# Reading an antibody interface on a BRCT domain

The starting design is an antibody Fv whose heavy chain (HC) and light chain (LC) meet over the last helix of its target, the BRCT domain of DNA ligase from Coprothermobacter proteolyticus. Every structure and binding effect described here is a computational prediction, not a measurement.

Target sequence: SIEGPLKGLTFVFTGTLTSMSRGDAAKLVQSLGGKVASSVSKNVDYVVVGEDPGSKLDKAQKLGLTIIDEEAFLKMVKREHNG

Starting design: VH: EVQLVESGGGLVQPGGSLRLSCAASGFTFNISFINWVRQAPGKGLEWVGEIESLGRRVTTHYAESVKGRFTISRDDSKNSLYLQMNSLKTEDTAVYYCARDSSKTLYSGYKPSRDEPWGQGTTVTVSS VL: DIVMTQTPLSLSVTPGQPASISCKSSQSLLFPYLGNTLNWVLQKPGQSPQRLIYEASKRDSGVPDRFSGSGSGTDFTLKISRVEAEDVGVYYCMQDGKTSTFGQGTKLEIK

The two are predicted to dock like this:
Amino acid sequence: SIEGPLKGLTFVFTGTLTSMSRGDAAKLVQSLGGKVASSVSKNVDYVVVGEDPGSKLDKAQKLGLTIIDEEAFLKMVKREHNG
Amino acid sequence: EVQLVESGGGLVQPGGSLRLSCAASGFTFNISFINWVRQAPGKGLEWVGEIESLGRRVTTHYAESVKGRFTISRDDSKNSLYLQMNSLKTEDTAVYYCARDSSKTLYSGYKPSRDEPWGQGTTVTVSS
Amino acid sequence: DIVMTQTPLSLSVTPGQPASISCKSSQSLLFPYLGNTLNWVLQKPGQSPQRLIYEASKRDSGVPDRFSGSGSGTDFTLKISRVEAEDVGVYYCMQDGKTSTFGQGTKLEIK
């Protein structure tokens, strides 16, 4: 696995991001050592919500997962990518 | 509704220590980006540091002028942040604000007001 | 630290006239996928600061459209198309790309 500041963290994306494609977001997370999952489970650390999110948001809320918006995600990865 | 209140300022001698508090109401710090910003008398704003909270992931960053002397911490039981200031210098004299970056609020499906609440500040005077 | 330099440091403007404030950074604030990490903040007399513009050009909620931000990389501008009495205060640019730094501030007064 890749060492990096997001090692051990699992992300799920839902909805449309305005700053980049979800594919680019996944590549960015992976380049920093994190993992991206396609579905919500208790093992997910962050659910990143863009515009018009689907059923993943409801499931994340029911599981009590940490949910952040796109701006919070970007600030997190900006700090880690540039630092 | 959403408020931040700073406290703990006072007069201290150079080399001394002081702890400022930032108490929140109307929100919690579990998903939050909070800055400490200061303003010396008659001067502009100067960023001091930040605490970035994303659930259990908490990171802090500091301005070079205070790195190694100031520490930001969080106490969830009191819904408060602290700025521990050590080895104080006369140039640390300022009004200290805590301020929330509203762009990092917990998702609600609605676009709430982009309030960036700042407290009224607490005054720190470092003088012999 | 990234140094932020504002010009001018003071403006006196007749109501209804435009105003323009320049901000230059010592390092590029443009990051791949993340855009320009430049903000504009206003401190009105006797008040706490408030953010007007984020990501160089995006207005915060409730900010009148007479305020506009532009620029990229190291050179940024805040423009007020028609200054009103309520616009009086000190304007700061602030970068939040790596850590955060404020410019020196530009005091806007009504002539």

Numbering runs sequentially along each chain. Binder residues carry HC or LC, and numbered residues without either belong to the target.

The target's last helix presents a row of positive charges, and the binder answers with acids: HC Asp101 pairs with Lys75, LC Asp96 with Lys78, and both HC Glu50 and HC Glu52 with Arg79. On one side, HC Leu54 rests on Tyr46 and Met76, while HC Arg57 pairs with Glu80. Elsewhere, HC Tyr107 covers Val49, Leu57 and Ile67, and LC Tyr33 lies against Met20 and Asp24.

Each round makes a change to the best design so far, called the reference, and is judged against it.

## The acids facing the last helix

What does HC Glu50→Asp do to binding strength? Predicted strength is essentially unaffected, so the reference stays.

This CDR-H2 position forms a salt bridge with target Arg79 before and after. Aspartate is one methylene shorter than glutamate, and the long, flexible arginine can probably make up the distance.

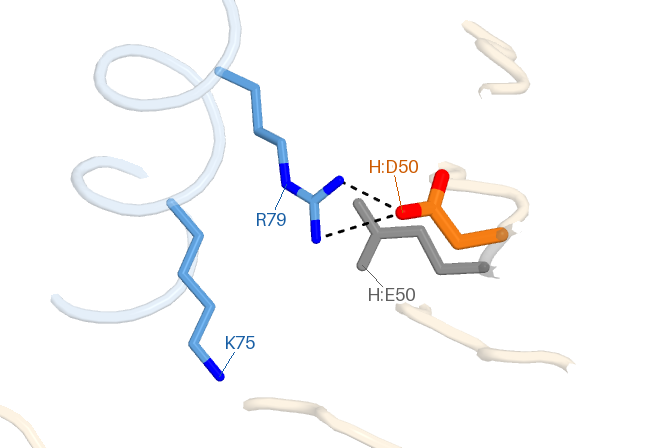
HC Glu50→Asp is shown beside target Lys75 and Arg79, with the old side chain gray, the new one orange and the target's residues blue. Each close-up shows one of several predicted models, with close polar atoms joined by dashes; the text counts only contacts that most of the models share.

Does LC Asp96→Arg affect how the binder binds the target? It doesn't appear to in the prediction, and the change is set aside.

The CDR-L3 aspartate pairs with target Lys78. Arginine gives up that salt bridge and brings a positive charge near Lys75, but the position gains a backbone hydrogen bond to Lys78. These effects may offset each other, or the original pair may contribute little.

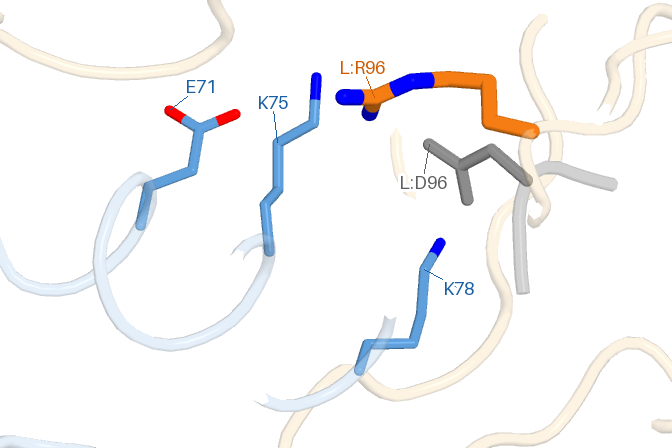
LC Asp96→Arg is shown with target Glu71, Lys75 and Lys78.

## Packing on the flanks

Does HC Leu54→His reduce how well the binder holds on? Yes, the predicted hold is reduced, and leucine stays.

In CDR-H2, the leucine nestles against target Tyr46 and Met76 and makes a backbone hydrogen bond to Tyr46. The histidine variant has no reliably modelled pose, so its contacts are unknown. A polar, flat ring plausibly suits this hydrophobic patch less well.

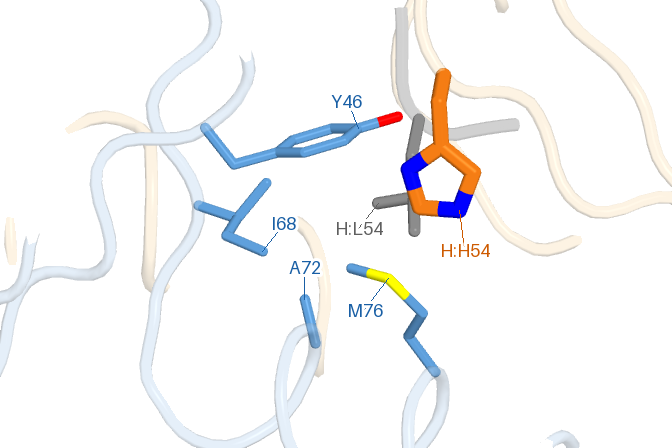
HC Leu54→His is overlaid on the reference pose, with target Tyr46, Ile68, Ala72 and Met76.

Does LC Tyr33→Lys leave binding intact? No, it is predicted to impair binding, and the reference stands.

The CDR-L1 tyrosine lies against target Met20 and Asp24. Lysine might seem a natural partner for that aspartate, but the variant cannot be placed on the target with confidence. One reading is that the broad ring supplies packing that a thin, charged chain cannot replace.

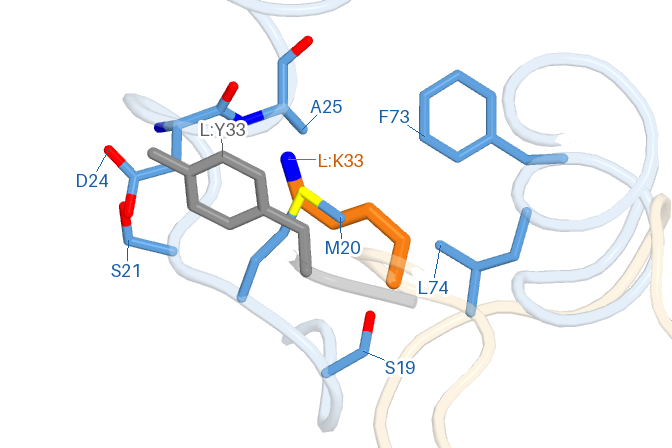
LC Tyr33→Lys is overlaid on the reference pose, among target residues including Met20, Asp24 and Leu74.

## Around CDR-H3, CDR-H2 and CDR-L3

Is HC Leu106→Gln an improvement or a regression over the reference? An improvement in predicted binding, and this variant becomes the reference.

The CDR-H3 leucine has no consistent contact with the target, and glutamine only grazes target Ile67. So faint a contact hardly explains the gain. A polar amide may simply be more comfortable than leucine where the target offers little cover.

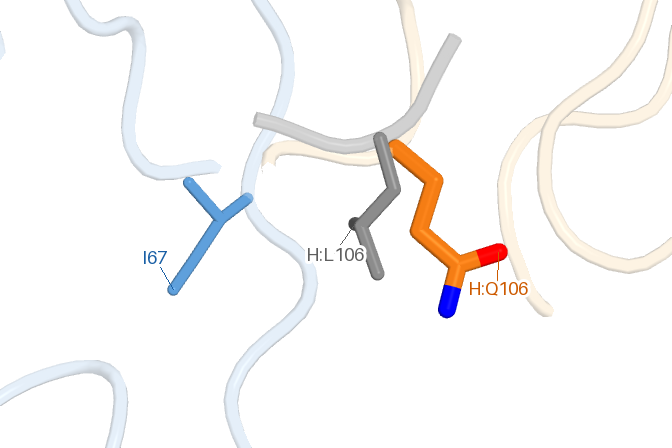
HC Leu106→Gln is shown near target Ile67.

What is the impact of HC Arg57→Tyr on binding strength? Predicted strength drops sharply, so arginine is retained.

This CDR-H2 arginine forms a salt bridge with target Glu80, which neutral tyrosine cannot reproduce. Losing the pair is a likely cause, although the variant's pose is too uncertain to show what the ring does instead.

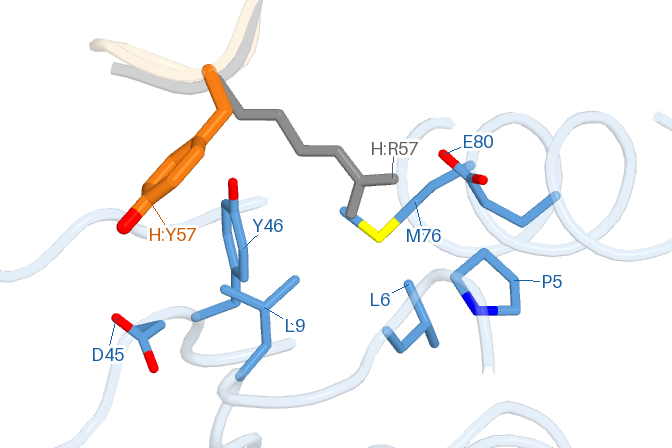
HC Arg57→Tyr is overlaid on the reference pose, among target residues including Pro5, Leu9, Met76 and Glu80.

Does LC Gly97→Gln affect binding? It doesn't seem to: the computed result is about the same, and glycine stays.

In CDR-L3, glycine only brushes target Lys78 and Asn82. With glutamine, the position makes a backbone hydrogen bond to Arg79, while HC Asp101 gains packing against Lys75 and LC Phe31 against His81. Additional contacts do not necessarily make a better design.

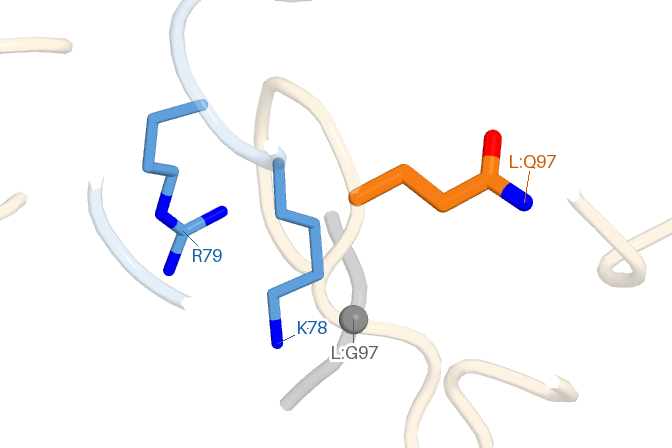
LC Gly97→Gln is shown with target Lys78 and Arg79.

Does HC Glu52→Leu loosen the binder's hold? No, the predicted hold becomes firmer, and the change joins HC Gln106 in the reference.

The CDR-H2 glutamate both leans on target Arg79 and forms a salt bridge with it. Leucine keeps only the packing, but other residues gather around that arginine: framework HC His61 lies against it, LC Asp96 makes a backbone hydrogen bond to it, and LC Ser100 adds a hydrogen bond. With HC Glu50 available to answer the charge, a nonpolar neighbor for the arginine's hydrocarbon stem may be worth more than a second acid.

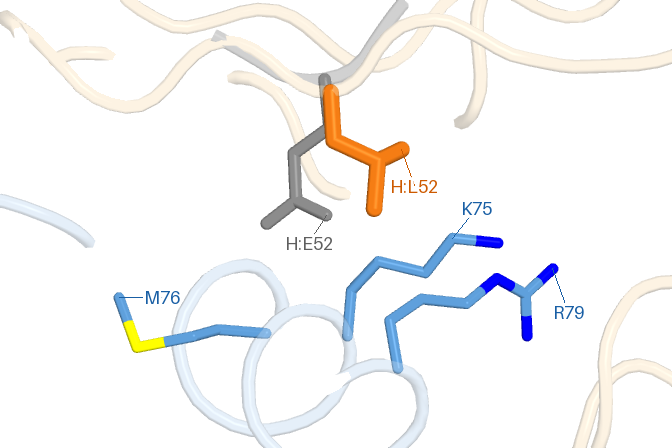
HC Glu52→Leu is shown with target Lys75, Met76 and Arg79.

Does HC Ser108→Gly leave binding intact? Yes, and it is predicted to improve it, so this change also enters the reference.

Neither residue at this CDR-H3 position keeps a contact with the target. The differences appear in CDR-L1, where LC Phe31 gains packing with target Gly83, LC Tyr33 trades Met20 for Lys27, LC Leu34 reaches His81, and LC Thr37 leaves Lys78. Glycine's backbone freedom may let the loops settle differently, but no direct contact accounts for the gain.

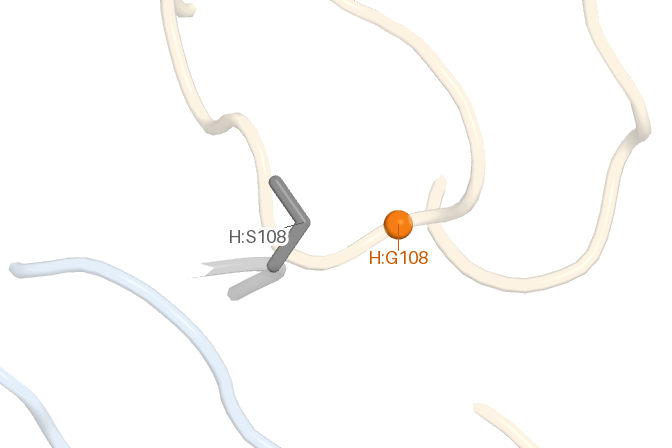
HC Ser108→Gly is shown with the earlier binder overlaid on the new pose and no target residue near enough to draw.

## CDR-L1 at the target's tail, and the CDR-H2 loop

In terms of binding, is LC Phe31→Leu a step forward or back? Neither; it is predicted to perform on par, and the reference is unchanged.

The phenylalanine touches His81 and Gly83 in the target's tail, whereas the smaller leucine keeps only His81. Other contacts reshuffle: for example, HC Arg56 gains a salt bridge with Asp45, and LC Glu55 loses a hydrogen bond to Ser19. The full ring seems dispensable.

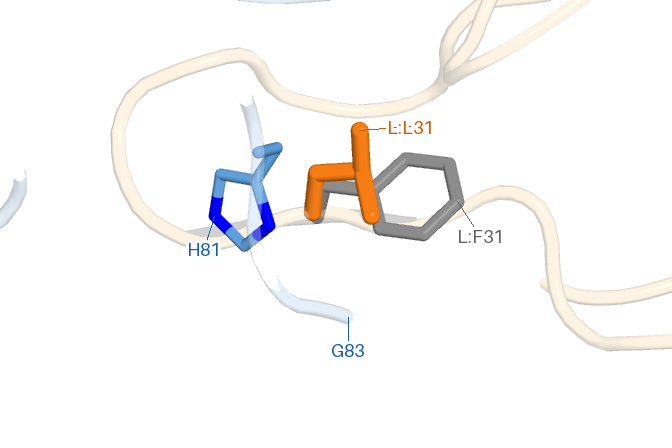
LC Phe31→Leu is shown with target His81 and Gly83.

How does HC Gly55→Thr affect binding strength? Computed strength decreases greatly, and glycine is kept.

This CDR-H2 glycine has no lasting target contact, while threonine forms a hydrogen bond with target Thr66. Across the interface, LC Phe31 moves from His81 and Gly83 to Asn82, and LC Leu34 loses His81. The loop may need a backbone shape that glycine adopts easily and a branched residue resists.

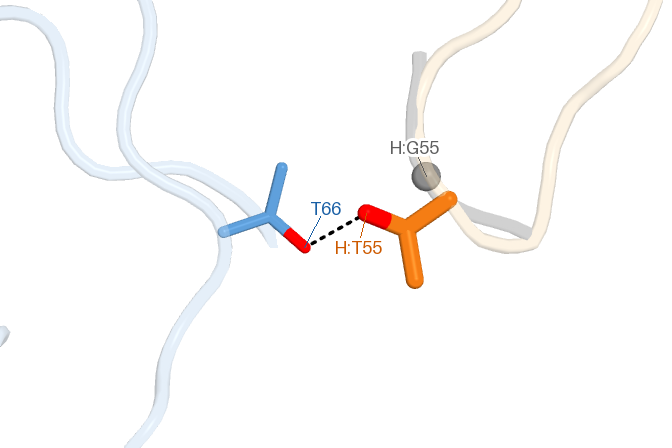
HC Gly55→Thr is shown beside target Thr66.

Does HC Glu50→Arg alter how the binder binds? It seems to: predicted binding weakens greatly, and the change is dropped.

In the current reference, this glutamate forms salt bridges with target Lys75 and Arg79 and also lies against Arg79. Arginine still touches Arg79, but sets positive charge against positive charge. The pose shifts, HC Leu52 loses Lys75, and HC His61 loses Arg79. Lost attraction and added repulsion probably outweigh a new salt bridge from HC Asp101 to Arg79.

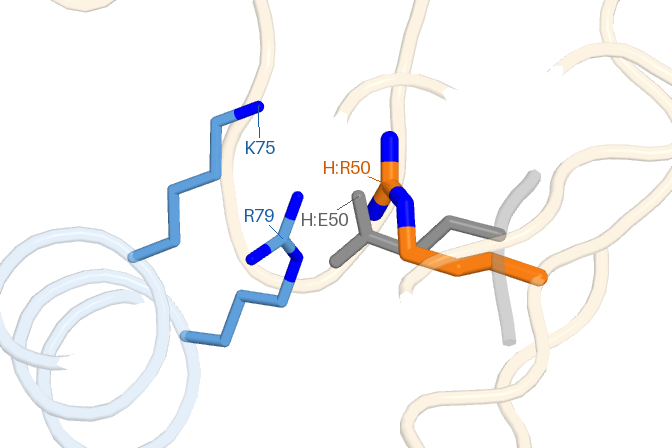
HC Glu50→Arg is shown with target Lys75 and Arg79.

Made on the current reference, does HC Arg57→Tyr reduce the hold on the target? Yes, the modelled hold is reduced, though less drastically than before, and arginine again stays.

Here the arginine pairs with target Glu80, rests on Leu9 and donates a hydrogen bond to the backbone of Pro5. Tyrosine instead lies against Met76 and Glu80 and forms a hydrogen bond with Glu80. Both rounds suggest that a neutral ring is a poor substitute for arginine's charge and reach.

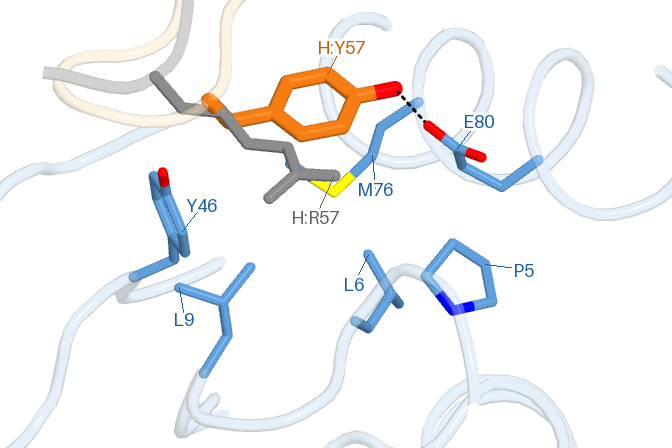
HC Arg57→Tyr is shown among target residues including Pro5, Leu9, Met76 and Glu80.

Does LC Phe31→Tyr leave binding intact? Yes, predicted binding is essentially untouched, and the reference keeps phenylalanine.

Both rings sit against target His81 and Gly83, and the added hydroxyl finds no new partner. Taken with the leucine result, this suggests a tolerant position at the edge of the interface.

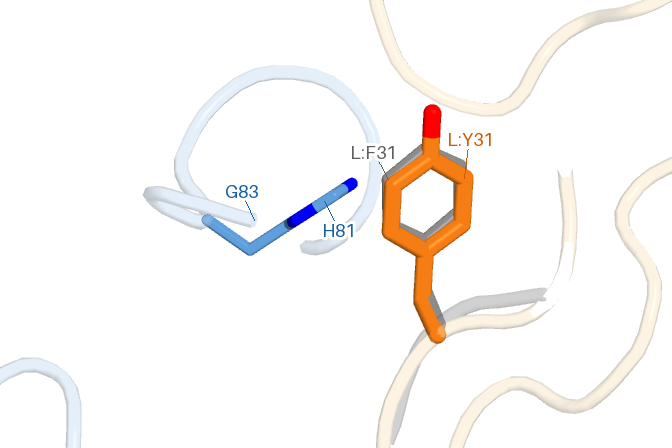
LC Phe31→Tyr is shown with target His81 and Gly83.

Is HC Gly55→Arg an improvement or a regression? A regression in predicted binding, so it is not carried forward.

Like threonine, arginine makes a hydrogen bond to target Thr66 that glycine lacks, and HC Ser103 also gains packing against Glu71. These contacts do not explain the loss. That two very different side chains both fare worse points again to a backbone preference for glycine.

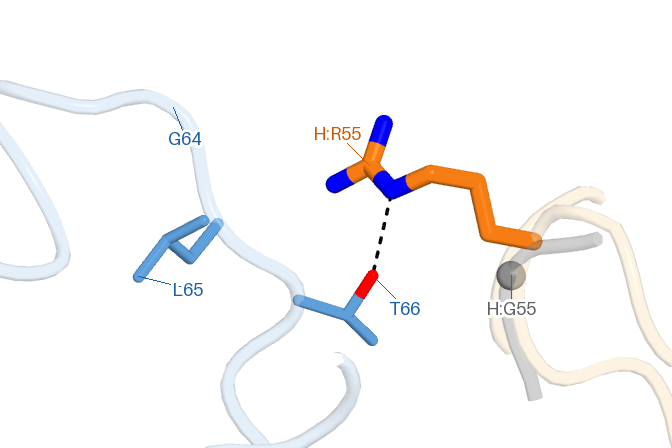
HC Gly55→Arg is shown with target Gly64, Leu65 and Thr66.

## The whole interface

The best design overall carries HC Glu52→Leu/Leu106→Gln/Ser108→Gly, with the light chain unchanged. It is predicted to bind far better than the starting design, and its interface is modelled with confidence.

Final design: VH: EVQLVESGGGLVQPGGSLRLSCAASGFTFNISFINWVRQAPGKGLEWVGEILSLGRRVTTHYAESVKGRFTISRDDSKNSLYLQMNSLKTEDTAVYYCARDSSKTQYGGYKPSRDEPWGQGTTVTVSS VL: DIVMTQTPLSLSVTPGQPASISCKSSQSLLFPYLGNTLNWVLQKPGQSPQRLIYEASKRDSGVPDRFSGSGSGTDFTLKISRVEAEDVGVYYCMQDGKTSTFGQGTKLEIK

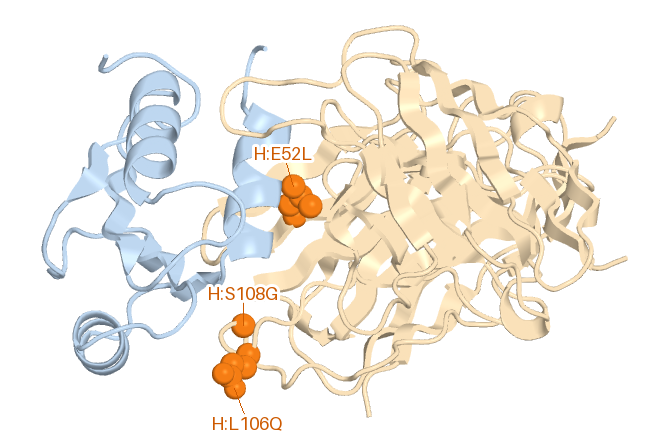
The whole final complex is shown with the target pale blue, the binder pale orange and the side chains that differ from the start as orange spheres.

The predictions favor a binder that meets the target's Lys75 and Arg79 with both charge and packing. That means an acid at HC position 50, where glutamate and aspartate perform alike in the starting design, and leucine in preference to a second acid at HC position 52. Nearby, they favor leucine at HC position 54 for the Tyr46 and Met76 patch, and arginine at HC position 57 for Glu80. On the light-chain flank, they prefer tyrosine to lysine at LC position 33. HC Asp101 and HC Tyr107 keep target contacts in the final design, but no round tests their importance.

Positions with little or no contact matter too: the predictions favor glycine at HC positions 55 and 108, and glutamine over leucine at HC position 106. LC positions 31, 96 and 97 tolerate the changes tried without benefiting. The things to avoid are a positive charge at HC position 50, trading the flanking packing residues for polar or charged ones, giving up the salt bridge to Glu80, and replacing HC Gly55 for the sake of an extra hydrogen bond.